Q: A tyrosine in a loop of the target, protein tyrosine phosphatase, marks the site facing this nanobody. Here are the sequences, each numbered sequentially rather than by an antibody scheme.

Target: MSLDRIDIEGTFNFRDIGGSPPSAGDTTVGYGKVFRSDGIAQLTDRSRADIRALGIRTVVDLRDVGERSKLPDALDGLDVEHIELPIFDDHFFPAKQLSREEMKKAAEATGVDLSDRSLSKIYDLMINHFGSRLAKAVDVAAQSCEGGVVFHCSAGKDRTGVVAAFIQTLLGVGRHEILEEYAITSQHLSEGFLENIVRNFADAGISGNLAETATAAPPELMAKILDSIEGKHGENGVEADLLEHGMDPESPEKLRRQLLAPVNREESVQG

Starting nanobody: EVQLVESGGGVVQPGGSLRLSCVASRITFRRPFDAWYRQTPGNQRDWLATIMPGGRTLYADSVKGRFTVSRDNAKNTVYLQMNSLRPEDTALYYCRDLGKKYWGQGTLVTVSS

How do they meet?

A: Every structure and binding outcome here is computed, not measured. That tyrosine, target Tyr31, lies against binder Pro32, Phe33 and Pro53. Binder Phe33, Met52 and Leu98 cover target Leu54, while binder Arg96 and Lys101 form salt bridges with target Asp50 and Asp7, respectively.

Q: Each candidate is compared with the parent sequence, the best design so far. In CDR3, binder Gly99 grazes target Arg5, Ile6 and Asp7. What does Gly99Asn do?

A: Predicted affinity is about the same, so the parent stays. Asparagine only brushes those same residues, and its amide apparently finds no useful partner. Elsewhere, binder Arg71 gains a backbone hydrogen bond with target Val269, and binder Arg96 is no longer near the like charge of target Arg46, to no net benefit.

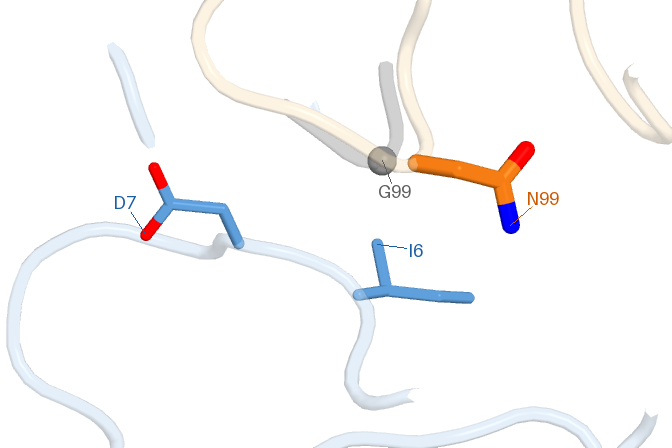
Gly99Asn beside target Ile6 and Asp7, with the old side chain gray, the new one orange and target residues blue. These views use one predicted model apiece and draw its polar contacts as dashes; only those that persist from model to model count as bonds in the text.

Q: Binder Gly55, in CDR2, has no lasting contact with the target. What about Gly55Ser?

A: This candidate is predicted to bind more tightly and becomes the parent. Serine makes no lasting contact either, so the contacts don't explain the gain. Being less flexible than glycine, it may steady the loop.

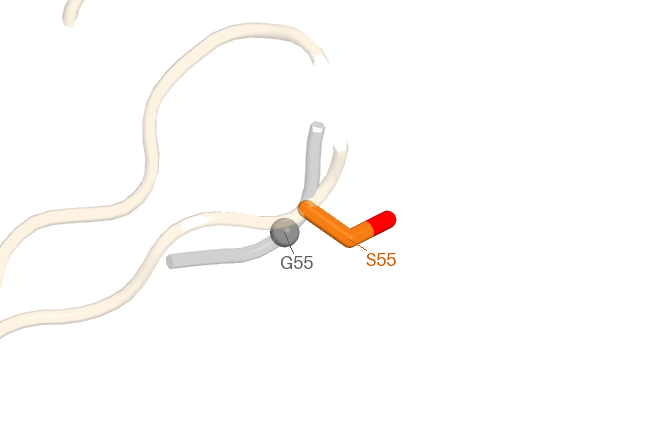
Gly55Ser, with no target residue near enough to be drawn.

Q: Its neighbor, binder Gly54, also lacks a consistent partner. How does Gly54Asp fare?

A: Predicted affinity falls, and glycine stays. Aspartate finds no stable contact, and binder Arg56 loses its hydrogen bond to the backbone of target Gly32. The loop may need glycine's freedom here, or the new negative charge may sit poorly near target Glu267.

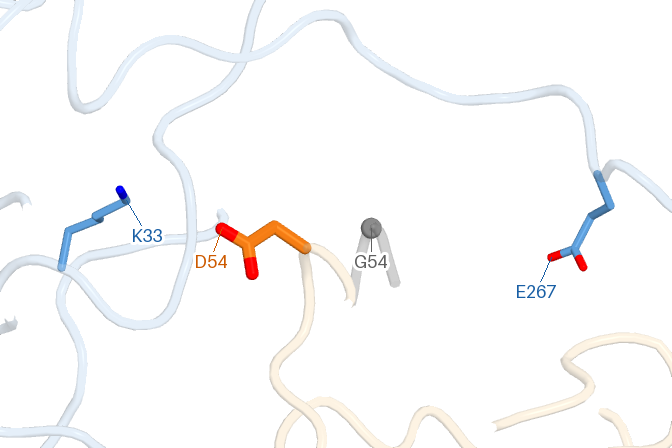
Gly54Asp with target Lys33 and Glu267.

Q: Binder Leu58, also in CDR2, lightly touches target Ala53, Leu54 and Gly55. What happens with Leu58Val?

A: It is expected to be a weaker binder and is set aside. Valine settles against target Gly55 alone. Leucine's longer reach probably covers this small nonpolar stretch better.

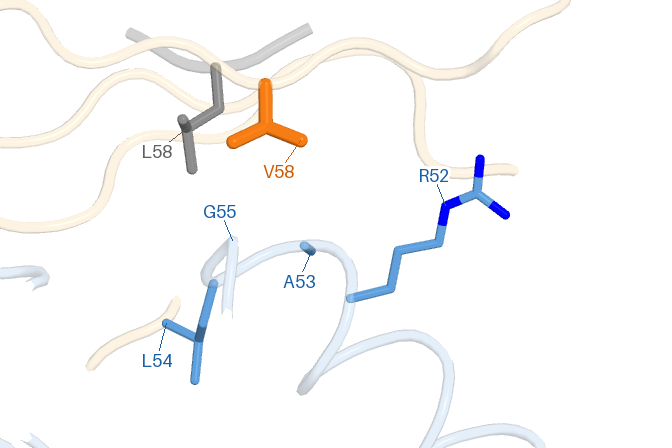
Leu58Val with target Arg52, Ala53, Leu54 and Gly55.

Q: In CDR1, binder Arg30 just reaches target Met1. Does Arg30Lys matter?

A: The prediction is essentially level, and the parent is unchanged. Lysine keeps the positive charge but has no regular contact with the target, suggesting that arginine's faint touch contributes little.

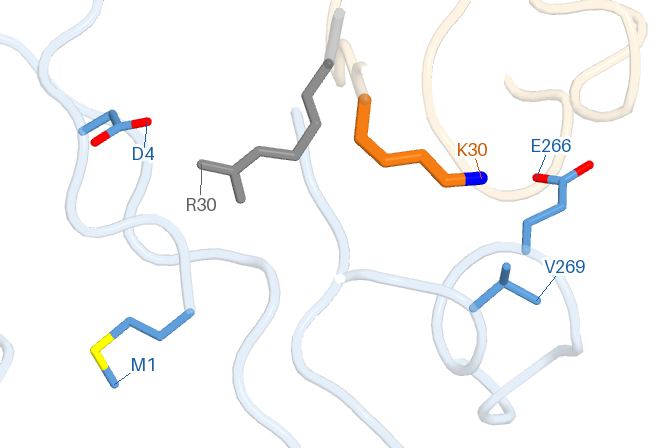
Arg30Lys with target Met1, Asp4, Glu266 and Val269.

Q: Binder Met52, in CDR2, rests against target Gly32 and Leu54. What comes of Met52Val?

A: The candidate is less likely to bind, by the model, so methionine remains. Valine loses those contacts and only skims target Tyr31, probably because it is too short to fill the space. Binder Arg56 also ceases to lie near target Lys33, but easing that meeting of like charges does not compensate.

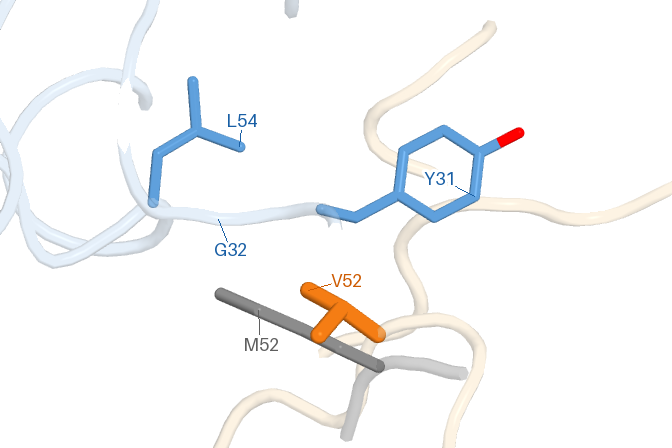
Met52Val with target Tyr31, Gly32 and Leu54.

Q: Binder Arg56 hydrogen-bonds to the backbone of target Gly32 and leans on target Lys33, though both side chains are positive. What does Arg56Met give?

A: It comes out far behind in the prediction and is dropped. The model cannot place this nanobody with confidence, so there are no new contacts to describe. Methionine keeps much of the length but lacks the charged, hydrogen-bonding tip, which may be worth more than any repulsion costs.

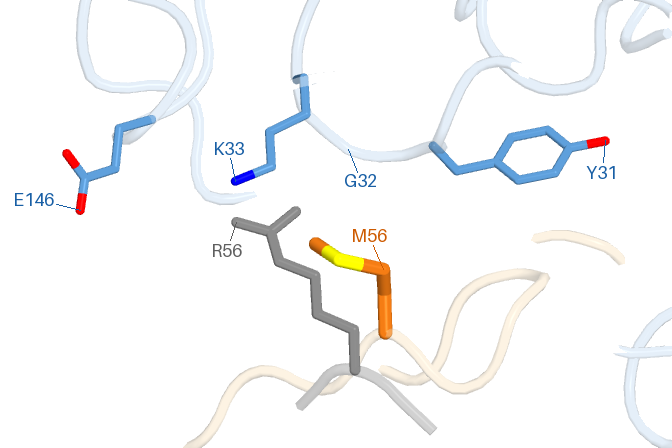
Arg56Met with target Tyr31, Gly32, Lys33 and Glu146.

Q: Binder Thr50, in CDR2, makes a hydrogen bond to the backbone of target Ala53. And Thr50Val?

A: Predicted affinity falls sharply, and threonine is retained. The nanobody docks differently, with valine against target Pro219. Valine has nearly threonine's shape but a methyl in place of the hydroxyl, which suggests that the hydrogen bond helps fix the original arrangement.

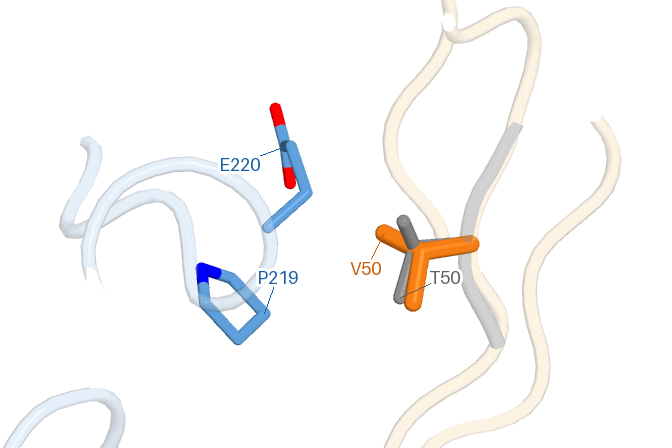
Thr50Val with target Pro219 and Glu220, the old binder overlaid on the new pose.

Q: Back in CDR3, binder Lys101 lies against target Asp7. How does Lys101Asn compare?

A: This one is expected to be a stronger binder and takes over as parent. Asparagine still meets Asp7, but the nanobody shifts, bringing binder Lys100 against target Asp4. Binder Tyr37 loses its hydrogen bond to target Asp50, and binder Trp47 leaves target Arg52. The shorter, neutral side chain may let CDR3 sit better along the target's acidic N-terminal loop.

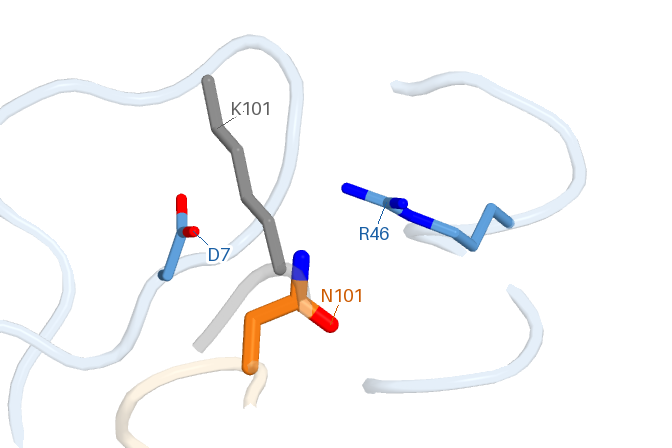
Lys101Asn with target Asp7 and Arg46.

Q: In this parent, binder Gly54 grazes target Glu267. What does Gly54Asp do in that setting?

A: It is predicted to bind much more weakly, so glycine stays again. Aspartate makes only glancing contact with target Tyr31 and Lys33. Binder Phe33 trades target Ile6 for Gly32, and the contacts of binder Tyr37 with target Asp50 and binder Trp47 with target Arg52 return. As before, glycine's flexibility or lack of charge seems to suit this spot, and aspartate may also partly undo the recent shift.

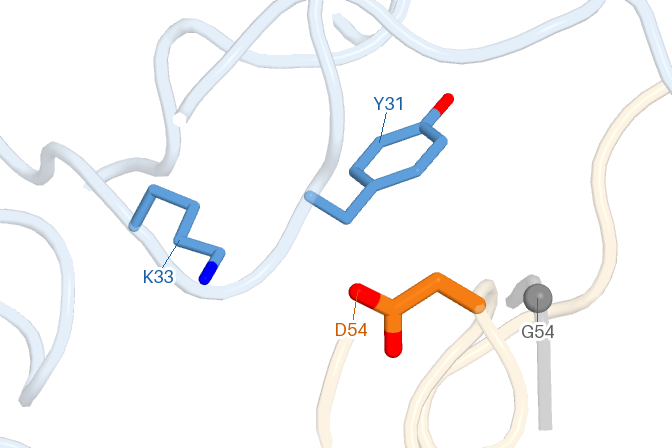
Gly54Asp with target Tyr31 and Lys33.

Q: Binder Leu98, in CDR3, sits against target Ala53 and Leu54. What is the result of Leu98Met?

A: The candidate comes out behind in the prediction and is not kept. Methionine holds both contacts and reaches target Asp50 too, but binder Lys100 parts from target Asp4. The longer, more flexible chain may disturb the placement of CDR3, so touching more of the target need not help.

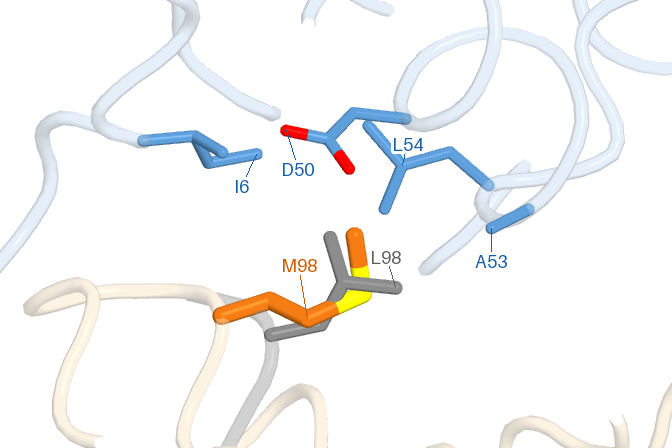
Leu98Met with target Ile6, Asp50, Ala53 and Leu54.

Q: In CDR1, binder Pro32 nestles against target Tyr31. What follows from Pro32Arg?

A: By the model, it is far less likely to bind, and proline stays. No reliable arrangement of the complex emerges. Proline restrains the backbone and offers a compact ring to the aromatic tyrosine, and a long, charged arginine probably forfeits both advantages.

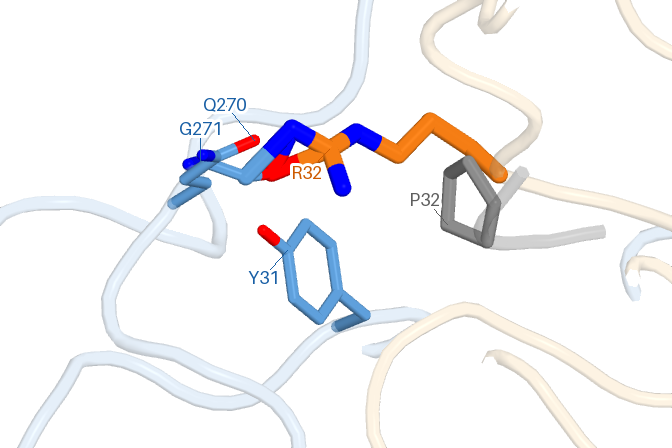
Pro32Arg with target Tyr31, Gln270 and Gly271.

Q: Binder Leu98 still contacts target Ala53 and Leu54. How about Leu98Ile?

A: Predicted affinity rises, making this the new parent. Isoleucine bears on target Leu54 alone, so the gain does not come from added contacts. It is the same size as leucine but branches next to the backbone, and may hold the loop in a better shape than leucine or the more flexible methionine.

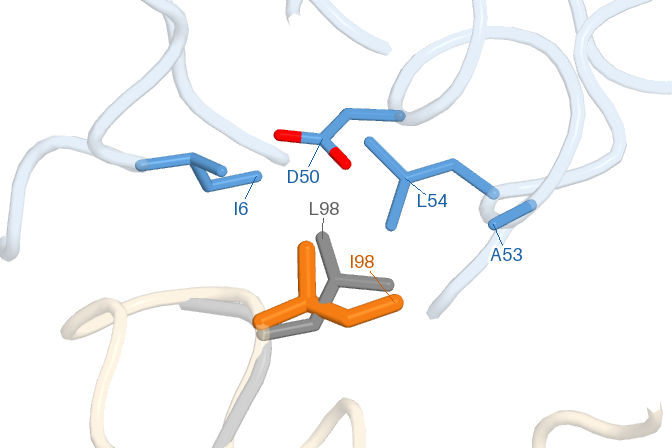
Leu98Ile with target Ile6, Asp50, Ala53 and Leu54.

Q: Binder Arg56 continues to lie against target Lys33, positive beside positive. Where does Arg56Leu land?

A: It is expected to be a far weaker binder, and arginine is kept. The nanobody shifts, and leucine meets target Gly32. Binder Phe33 exchanges target Phe35 for Tyr31, while binder Asp72 comes near the like charge of target Glu266. Together with the methionine result, this suggests that a nonpolar side chain cannot stand in for arginine's long, polar one.

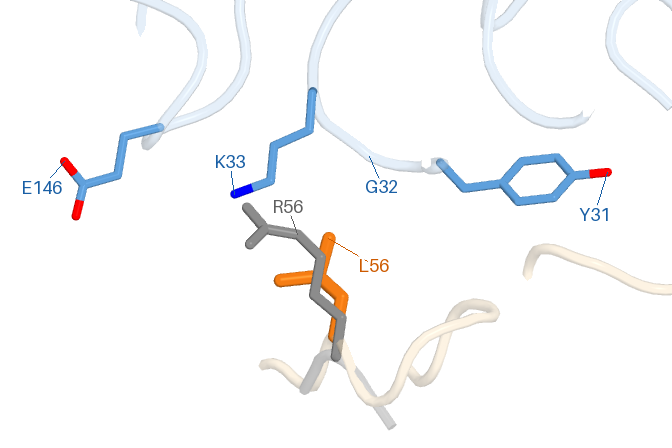
Arg56Leu with target Tyr31, Gly32, Lys33 and Glu146.

Q: Which design is best overall?

A: The one carrying Gly55Ser + Lys101Asn + Leu98Ile. It is predicted to bind far more tightly than the starting nanobody, and its interface is modelled with confidence.

Final nanobody: EVQLVESGGGVVQPGGSLRLSCVASRITFRRPFDAWYRQTPGNQRDWLATIMPGSRTLYADSVKGRFTVSRDNAKNTVYLQMNSLRPEDTALYYCRDIGKNYWGQGTLVTVSS

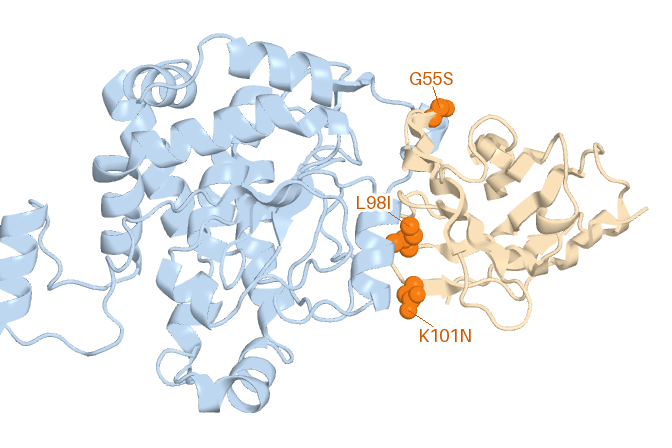
The whole final complex, target pale blue and binder pale orange, with side chains that differ from the start as orange spheres.

Q: What does this target want from a binder?

A: The predictions favor close nonpolar cover of target Tyr31 and Leu54. Binder Pro32 supplies a rigid ring for the tyrosine, Met52 has the length to span both, and Ile98 and Leu58 meet the leucine. Binder Phe33, never replaced, also lies against target Ile6, Asp16, Phe35 and Leu54.

Around that core, they favor the hydroxyl of binder Thr50 for the backbone of target Ala53, and binder Arg56 despite its positive neighbor. In CDR2, they prefer glycine at position 54, whose backbone hydrogen-bonds to target Glu267, and serine at 55. In CDR3, binder Arg96 and Lys100 form salt bridges with target Asp50 and Asp4, respectively, while neutral Asn101 is preferred to lysine beside target Asp7.

The replacements they disfavor most are arginine at binder position 32, valine at 50, aspartate at 54, and methionine or leucine at 56. They also weigh against shortening 52 or 58 to valine and lengthening 98 to methionine.